# Mutating an antibody Fv against a putative gamma-glutamylcyclotransferase

The target was a putative gamma-glutamylcyclotransferase from a Bacteroidales bacterium, possibly one domain of it: MMLHKVFVYGSLIKRQTQQELFGVNLPVYSKAVIKDWVLIKDKDYPYIMPSDGKSVQGSVVHLTPEQLEKADQWEDVPNVYQREKVTVRTTDGSFFNVWAYTRRNPS

The starting antibody Fv had these heavy and light chains: VH: EVQLVESGGGLVQPGGSLRLSCAASGFTYSLYLMHWVRQAPGKGLEWVAKINRDLGTTYYADSVKGRFTISADTSKNTAYLQMNSLRAEDTAVYYCSRQKLIRGEHGLHYWGQGTLVTVSS VL: DIQMTQSPSSLSASVGDRVTITCRASQDIDSFLAWYQQKPGKAPKLLIYSASSLRSGVPSRFSGSRSGTDFTLTISSLQPEDFATYYCQQVDFFSPLTFGQGTKVEIK

The two are predicted to dock like this:
């Protein structure tokens, strides 16, 4: 079974959301940072977008293909968020190319 | 076209049982919660129960706990409400409703037409 | 248990009037509140989700706002098709739900 690495920084990091979407708590693979992105907190809908010199703190989790499909639906992909590959640095200094939910052109 | 169709309402005696069905069609979005909401004649809306179809997680209003059971059949895209030990105060139009499980969309998005349950001797 | 206190229980208004309906939560519910319209013999219709977000296809004369635990539905200029009963609802993904008692808007 293939697992997808996903950088989570908003609602998907929360235990309650994970329980309602997946029925399980997701182990954190590592805390991580994404460089040249900024977190925008607009009411109840945080998102990230590119921003030179900024960074976003979050965590990497592993999702099955079924869990990734549920996360896509929760994030209303592609209508509200996009899912794209990004490079993150984990706490041990390693770099990973992982999925993230982003809004490059928020309206 | 997106539709929710309730069925199974009718006249039943106090202490009796009835099973309501809610058939869904035309939906492309699969991550959702199914709800039952009732409305007694001339009264307001009262939430009854909800189920996460995929996980089977259920929640009930206190007024029906232990008497009603919500369930879902994913192969038929149908939700059910098994109502036991019915009382006169359970008389109402029963609506099914579908709530999208989407971050930031707090509301019951889709509603059926309702099915009448009358509990009377 | 969360209680939703809706007021007024009824009101009379004329076409063109500005109508304001309020709903108070017994505790903090964040923006997890919806507003519904219901016409006689019909199912409720979602107007506003997440306290202030207008559902697609709902006329812009409808608006919602929040101040702490107080929520307001406003109809800026009442139209003939707006005579109905309106309900607020505390609605969260992860807990039981509660409706307000309803507000009947009648023609004057």
């Amino acid at each position: 079974m293939m697992l997808h690495k996903v950088f989570v920084y908003g609602s998907l990091i929360k235990r309650q959301t994970q329980q309602e979407l997946f029925g399980v708590n997701l182990p954190v693979y590592s805390k991580a940072v994404i460089k040249d992105w900024v977190l925008i907190k607009d009411k109840d809908y945080p998102y990230i977008m590119p921003s030179d010199g900024k960074s976003v703190q979050g965590s990497v989790v592993h999702l099955t293909p079924e869990q990734l499909e549920k996360a896509d639906q929760w994030e209303d992909v592609p209508n509200v968020y996009q899912r794209e590959k990004v490079t993150v640095r984990t706490t041990d200094g390693s770099f990973f190319n992982v999925w993230a939910y982003t809004r490059r052109n928020p309206s | 076209e997106v539709q929710l169709v309730e069925s199974g309402g009718g006249l039943v005696q106090p202490g009796g049982s009835l099973r309501l069905s809610c058939a869904a069609s035309g939906f492309t979005y699969s991550l959702y919660l199914m709800h039952w909401v009732r409305q007694a004649p001339g009264k307001g809306l009262e939430w009854v129960a909800k189920i996460n179809r995929d996980l089977g997680t259920t929640y009930y209003a206190d007024s029906v706990k232990g008497r009603f059971t919500i369930s879902a059949d994913t192969s038929k895209n149908t939700a059910y409400l098994q109502m036991n030990s019915l009382r006169a105060e359970d008389t109402a139009v029963y609506y099914c409703s579908r709530q999208k499980l989407i971050r930031g969309e707090h509301g019951l998005h889709y509603w059926g037409q309702g099915t009448l349950v009358t509990v009377s001797s | 248990d969360i209680q939703m206190t809706q007021s007024p229980s009824s009101l009379s208004a004329s076409v063109g009037d500005r109508v304001t309906i309020t709903c108070r939560a017994s505790q903090d519910i964040d923006s997890f509140l919806a507003w519904y319209q219901q016409k006689p013999g019909k199912a409720p219709k979602l107007l506003i989700y997440s306290a202030s977000s207008l559902r697609s296809g709902v006329p812009s004369r409808f608006s919602g706002s929040r101040s702490g635990t107080d929520f307001t539905l406003t109809i800026s200029s009442l139209q003939p098709e707006d005579f109905a009963t309106y309900y607020c609802q505390q609605v969260d993904f992860f807990s039981p739900l509660t409706f307000g008692q309803g507000t009947k808007v009648e023609i004057k």

The site on the target comprised helical residues, including Gln16, Glu20, Leu21, Lys70, Gln73, Trp74 and Glu75, and loop residues, including Gly23, Asp44, Tyr45, Asp76 and Tyr81. Numbering runs sequentially along each chain rather than following an antibody scheme.

Every structure and effect described here was predicted, and no binding measurements were involved. Each design was built on, and compared with, the best one so far, called the working design.

## The light-chain loops and CDR-H3

Light-chain Ser52Ile was predicted to be neutral. The CDR-L2 serine only grazed the target's Lys43, and isoleucine made no lasting contact, so little seemed to be at stake at this edge.

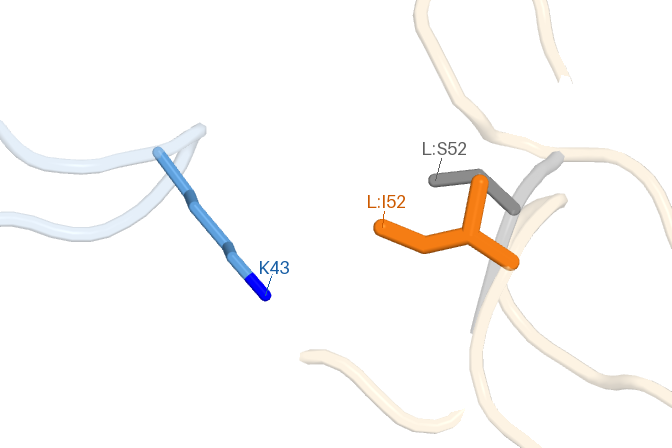
Light-chain Ser52Ile near target Lys43, with the old side chain in gray, the new one in orange and target residues in blue. Throughout, dashed lines are the polar contacts of just the one model drawn; the text follows the consensus of the predictions, so the two can differ.

Heavy-chain Ile102Val + light-chain Phe94Arg ranked far lower. The CDR-H3 isoleucine had rested against the target's Asp76, and the CDR-L3 phenylalanine against its Gln16, Thr17 and Glu20. The variant could not be placed reliably. Replacing a packed ring with a charged side chain may have been the larger disturbance, but neither mutation was tested alone.

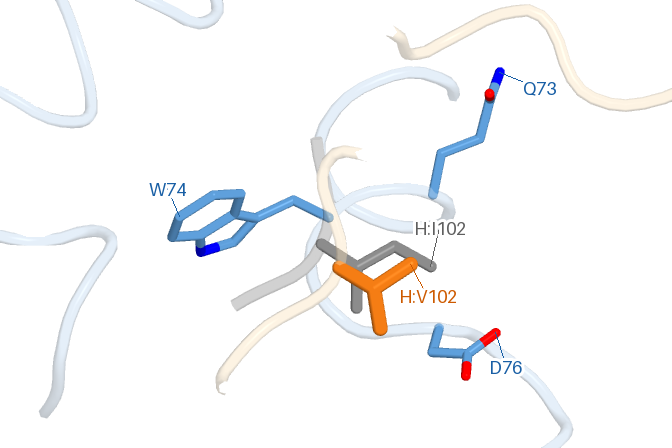
Heavy-chain Ile102Val, laid onto the earlier design's pose, with target Gln73, Trp74 and Asp76.

Heavy-chain Leu101Ala was predicted to be strongly deleterious. This CDR-H3 leucine had nestled against the target's Glu20, Leu21 and Trp74, and with alanine no convincing binding mode emerged. A methyl group probably could not fill the hydrophobic space between the two target helices.

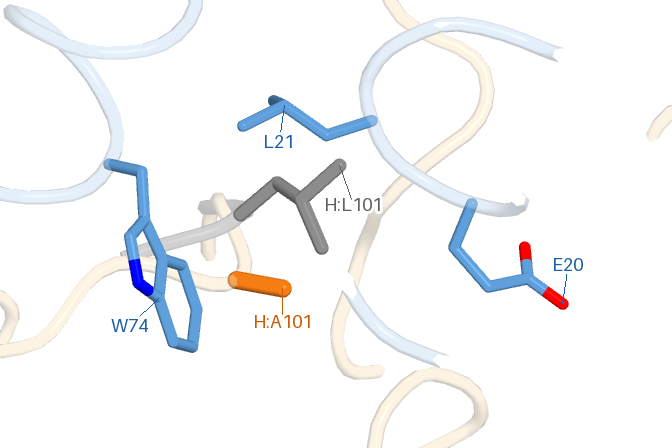
Heavy-chain Leu101Ala with target Glu20, Leu21 and Trp74.

## Around target Gln73 and Gln16

Heavy-chain Ser30Asp ranked about level with the working design. The CDR-H1 serine had hydrogen-bonded to the target's Gln73 through both backbone and side chain, whereas aspartate merely brushed it. Those bonds apparently added little, as can happen where water offers equally good partners.

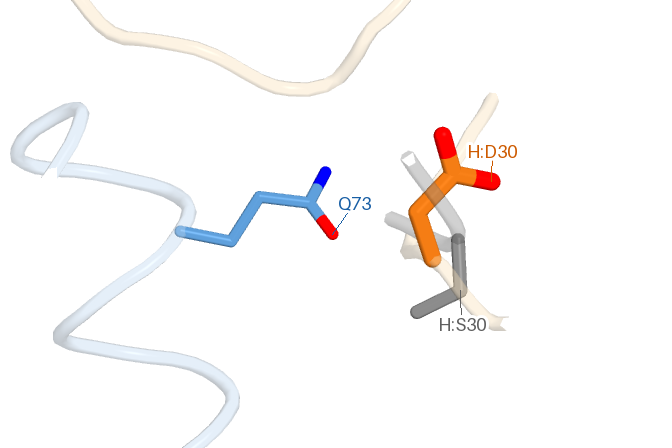
Heavy-chain Ser30Asp with target Gln73.

Light-chain Phe94Met was predicted to be neutral. Methionine kept the packing against the target's Gln16 and Glu20 and exchanged Thr17 for Gln19. Elsewhere, light-chain Ser52 and Phe93 gained contacts while heavy-chain Gly104 lost a hydrogen bond. A large, flexible nonpolar side chain could evidently stand in for the ring.

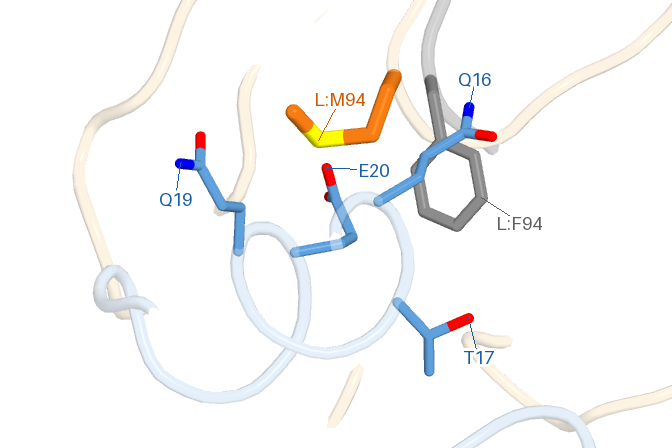
Light-chain Phe94Met with target Gln16, Thr17, Gln19 and Glu20.

## The CDR-H3 tip and CDR-H2

Heavy-chain Arg103Pro + light-chain Ser53Ala ranked much lower and left the complex without a dependable pose. The serine had no stable target contact. The arginine, however, had packed against the target's Ser11, Tyr45, Trp74 and Tyr81, formed a salt bridge with Glu75, and hydrogen-bonded to Tyr81 and the Pro46 backbone. Its own backbone had paired with that of target Trp74. Proline lacks the reach, the charge and a backbone NH, making it the likelier cause.

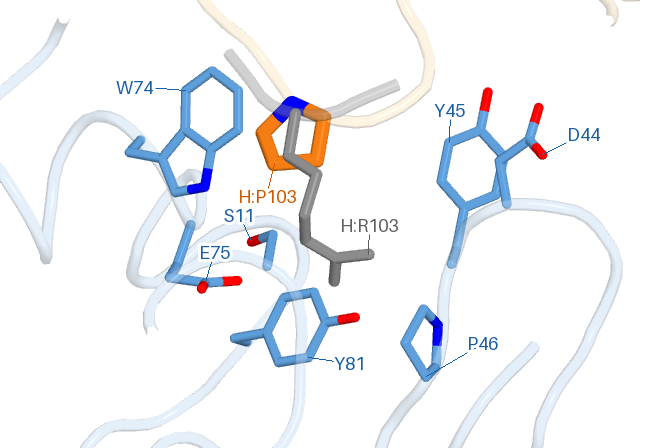
Heavy-chain Arg103Pro, laid onto the earlier design's pose, with target Tyr45, Trp74, Glu75 and Tyr81.

Heavy-chain Asp54Ser + Leu55Val was predicted to be beneficial, and both CDR-H2 mutations were carried forward. Position 54 barely reached the target's Lys70 before or after. Leucine had lain against target Glu20, Phe22 and Gly23, while valine kept only Gly23. Heavy-chain Asn52 gained packing on target Glu20, although heavy-chain Leu101 lost its own and Gly104 lost a hydrogen bond. The contacts did not readily explain the gain; removing a negative charge near an acidic site may have helped.

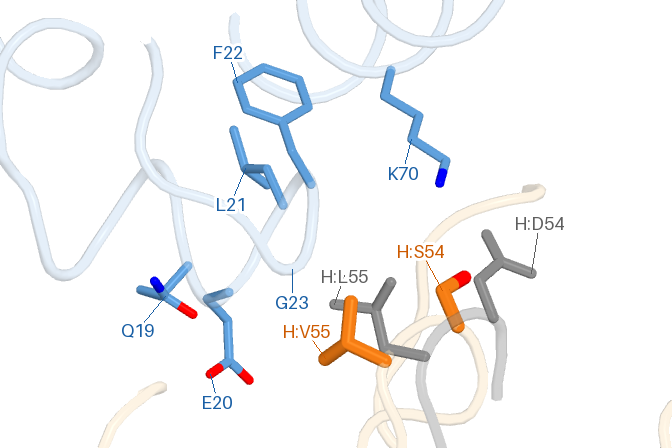
Heavy-chain Leu55Val + Asp54Ser with target Glu20, Phe22, Gly23 and Lys70.

## Around target Trp74 and Tyr45

Light-chain Phe93Asp ranked lower. The CDR-L3 phenylalanine had packed against the target's Trp74, which aspartate hardly touched. Heavy-chain Tyr59 gained a hydrogen bond to target Glu20, while heavy-chain Asn52 lost its packing there. A small, charged side chain was probably a poor partner for the broad indole ring.

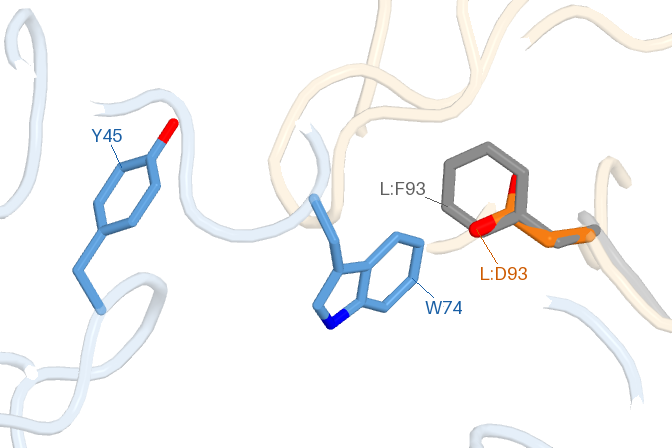
Light-chain Phe93Asp with target Tyr45 and Trp74.

Heavy-chain Tyr59Phe + Arg103Asn was predicted to be severely deleterious, with no trustworthy placement on the target. The CDR-H2 tyrosine had only skimmed target Glu20, so suspicion fell mainly on position 103. Asparagine can form hydrogen bonds, but it is short and cannot replace a salt bridge to the target's Glu75.

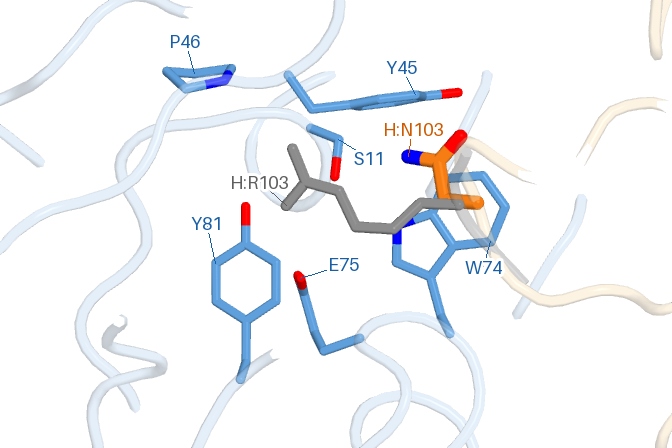
Heavy-chain Arg103Asn, laid onto the earlier design's pose, with target Tyr45, Trp74, Glu75 and Tyr81.

For heavy-chain Ser30His + Tyr59Phe, the prediction was neutral. Histidine gave up the serine's hydrogen bonds to target Gln73, phenylalanine made no steady contact, and heavy-chain Leu101 regained its packing on target Glu20. Position 30 again looked tolerant, and the result supported blaming Arg103Asn for the preceding loss.

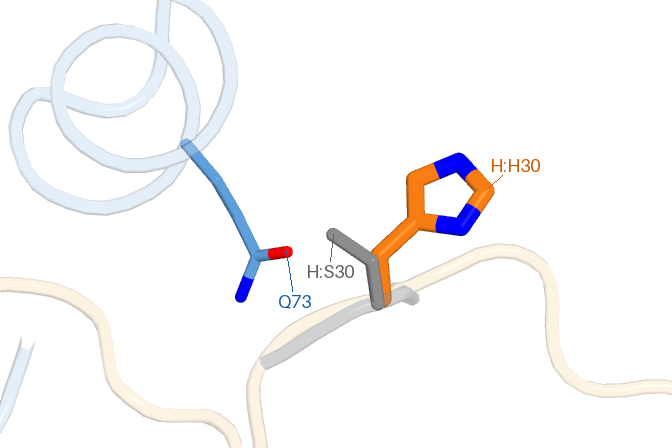
Heavy-chain Ser30His with target Gln73.

Heavy-chain Gly104Asn left the ranking essentially unchanged. Asparagine packed against the target's Tyr45, which glycine had scarcely reached. The extra contact may have been offset by the cost of shielding a polar group or restricting the CDR-H3 backbone.

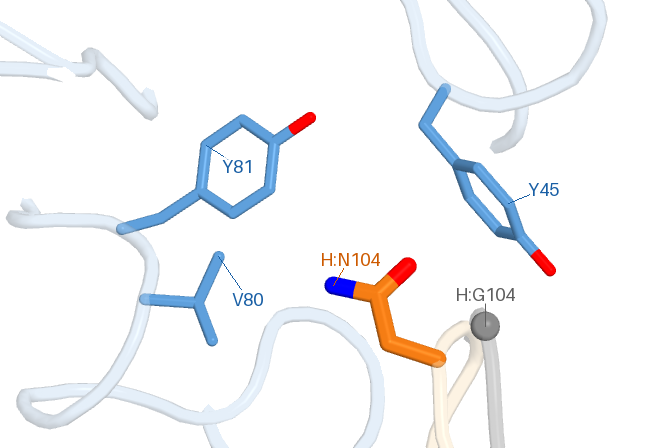
Heavy-chain Gly104Asn with target Tyr45, Val80 and Tyr81.

## CDR-H1 and CDR-H3

Heavy-chain Leu33Tyr + Ile102Ala ranked higher and became the working design. The CDR-H1 leucine had barely met the target's Glu20, but tyrosine both packed against it and hydrogen-bonded to it. Alanine at 102 sat against target Trp74 instead of Gln73 and Asp76. Heavy-chain Val55 and Thr57 gained packing on Glu20 and heavy-chain Tyr59 a hydrogen bond to it, while heavy-chain Tyr29 and Asn52 lost some packing. Surrounding the carboxylate with hydroxyl donors plausibly helped, as might a closer CDR-H3 fit, but the two mutations could not be credited separately.

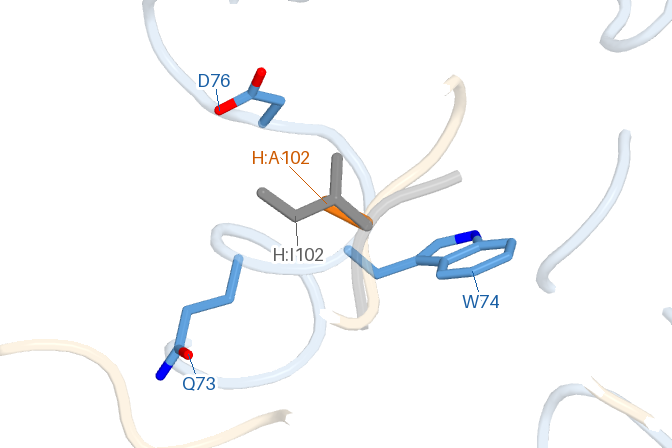
Heavy-chain Ile102Ala with target Gln73, Trp74 and Asp76.

Heavy-chain Arg103Ser was predicted to be highly deleterious. Arginine had been hydrogen-bonding to the target's Tyr45 and Pro46 backbones and to Tyr81, besides pairing with Glu75; the serine variant had no credible pose. This single mutation showed how heavily the modelled complex depended on position 103, presumably for its length, its charge or both.

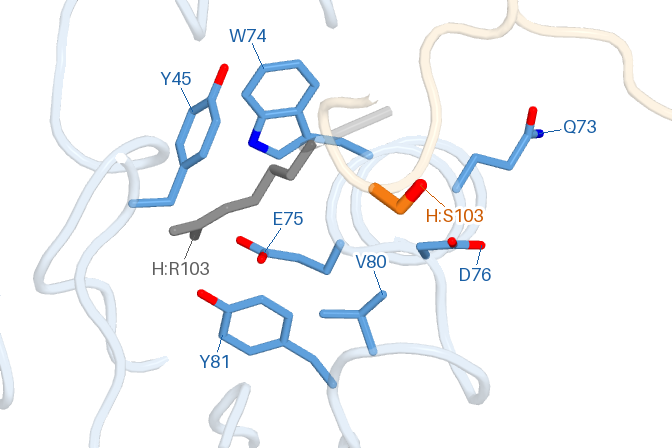
Heavy-chain Arg103Ser, laid onto the earlier design's pose, with target Tyr45, Trp74, Glu75 and Tyr81.

Heavy-chain Leu31Ile + Arg103Ala ranked far below the working design. Isoleucine kept the CDR-H1 contacts with target Lys70, Gln73 and Trp74 but lost Leu21. Alanine still touched target Tyr45 and Trp74 and retained the backbone hydrogen bond, but lost the salt bridge and all side-chain hydrogen bonds. Although position 31 may have contributed, backbone pairing at 103 seemed insufficient by itself.

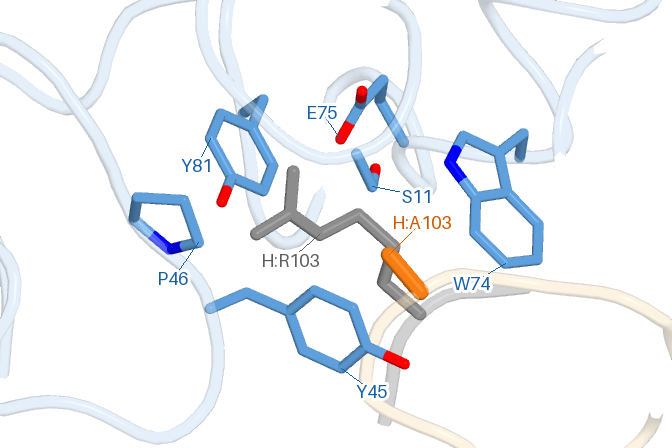
Heavy-chain Arg103Ala with target Tyr45, Trp74, Glu75 and Tyr81.

Heavy-chain Leu31Phe was predicted to be neutral. The ring kept target Lys70 and Gln73, including the backbone hydrogen bond to Gln73, and traded Leu21 and Trp74 for Glu69. Heavy-chain Lys100 and Leu101 gained contacts with Gln73, while heavy-chain Ser30, Val55 and Arg103 each lost an interaction. The bulkier residue appeared to rearrange the interface without improving it.

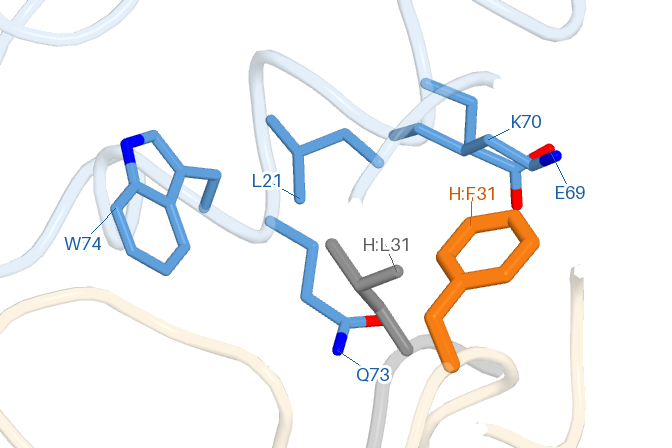
Heavy-chain Leu31Phe with target Leu21, Glu69, Lys70, Gln73 and Trp74.

## Around target Glu20 and Glu75

Heavy-chain Tyr59Phe + light-chain Phe94Thr ranked lower. Phenylalanine could not supply the tyrosine's hydrogen bond to target Glu20, and heavy-chain Thr57 lost its packing there too. Threonine still touched target Gln16 and Glu20, though it offers less nonpolar surface. Tyr59Phe had been tolerated in a design that lacked this hydrogen bond, so it may have become costly only once the bond formed. Either mutation could have caused the drop.

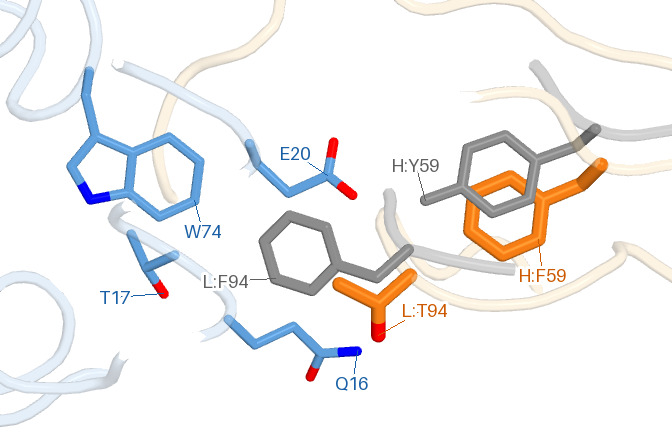
Light-chain Phe94Thr + heavy-chain Tyr59Phe with target Gln16, Thr17, Glu20 and Trp74.

Heavy-chain Arg103Lys was predicted to be beneficial and was kept. Lysine preserved the salt bridge to target Glu75, the hydrogen bond to Tyr81, the backbone pairing with Trp74 and the packing among the aromatic rings. It gave up the hydrogen bonds to the target's Tyr45 and Pro46 backbones, while light-chain Phe94 gained a backbone hydrogen bond to target Gln16 and packing on Thr17. Reach and positive charge thus seemed to be what mattered, and the slimmer lysine may have let the Fv seat better.

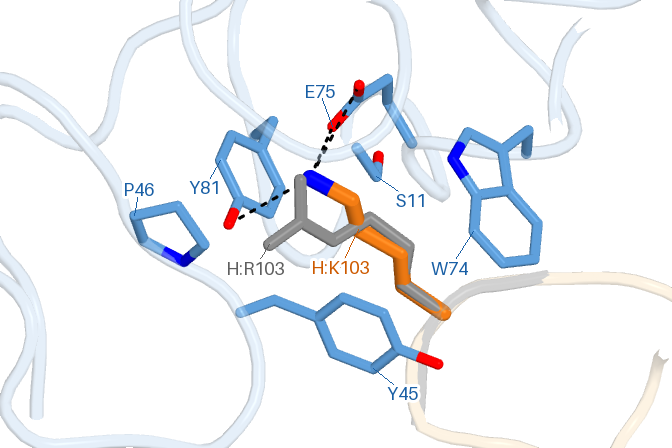
Heavy-chain Arg103Lys with target Tyr45, Pro46, Trp74, Glu75 and Tyr81.

## The whole interface

The best design overall carried heavy-chain Leu33Tyr + Asp54Ser + Leu55Val + Ile102Ala + Arg103Lys, with the light chain unchanged. It ranked far higher than the start, and its interface was predicted with confidence.

Its sequences were: VH: EVQLVESGGGLVQPGGSLRLSCAASGFTYSLYYMHWVRQAPGKGLEWVAKINRSVGTTYYADSVKGRFTISADTSKNTAYLQMNSLRAEDTAVYYCSRQKLAKGEHGLHYWGQGTLVTVSS VL: DIQMTQSPSSLSASVGDRVTITCRASQDIDSFLAWYQQKPGKAPKLLIYSASSLRSGVPSRFSGSRSGTDFTLTISSLQPEDFATYYCQQVDFFSPLTFGQGTKVEIK

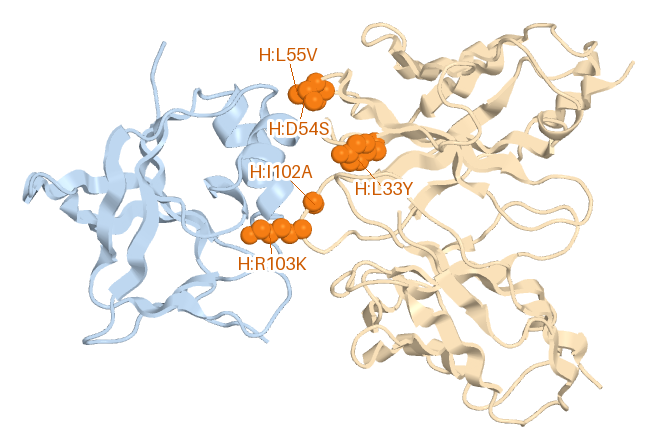
The final complex, with the target in pale blue, the binder in pale orange and side chains that differ from the start as orange spheres.

The predictions favored, above all, a long, positively charged side chain at heavy-chain 103, lying among the target's Tyr45, Trp74 and Tyr81 and reaching Glu75. Lysine ranked above arginine. They also favored substantial hydrophobic side chains: leucine at heavy-chain 101 against target Leu21 and Trp74, phenylalanine at light-chain 93 against Trp74, and phenylalanine or methionine at light-chain 94 beside Gln16 and Glu20.

Around target Glu20, the preferred design placed hydrogen-bond donors at heavy-chain Tyr33, Asn52 and Tyr59. It also had smaller residues at heavy-chain 54, 55 and 102, although these were introduced only in combinations. Heavy-chain 30, 31 and 104 and light-chain 52 tolerated some change without gain.

The predictions argued against short, uncharged residues at heavy-chain 103, alanine at heavy-chain 101 and aspartate at light-chain 93. Less certainly, they argued against arginine or threonine at light-chain 94, and against removing the heavy-chain Tyr59 hydroxyl once it bonded to target Glu20.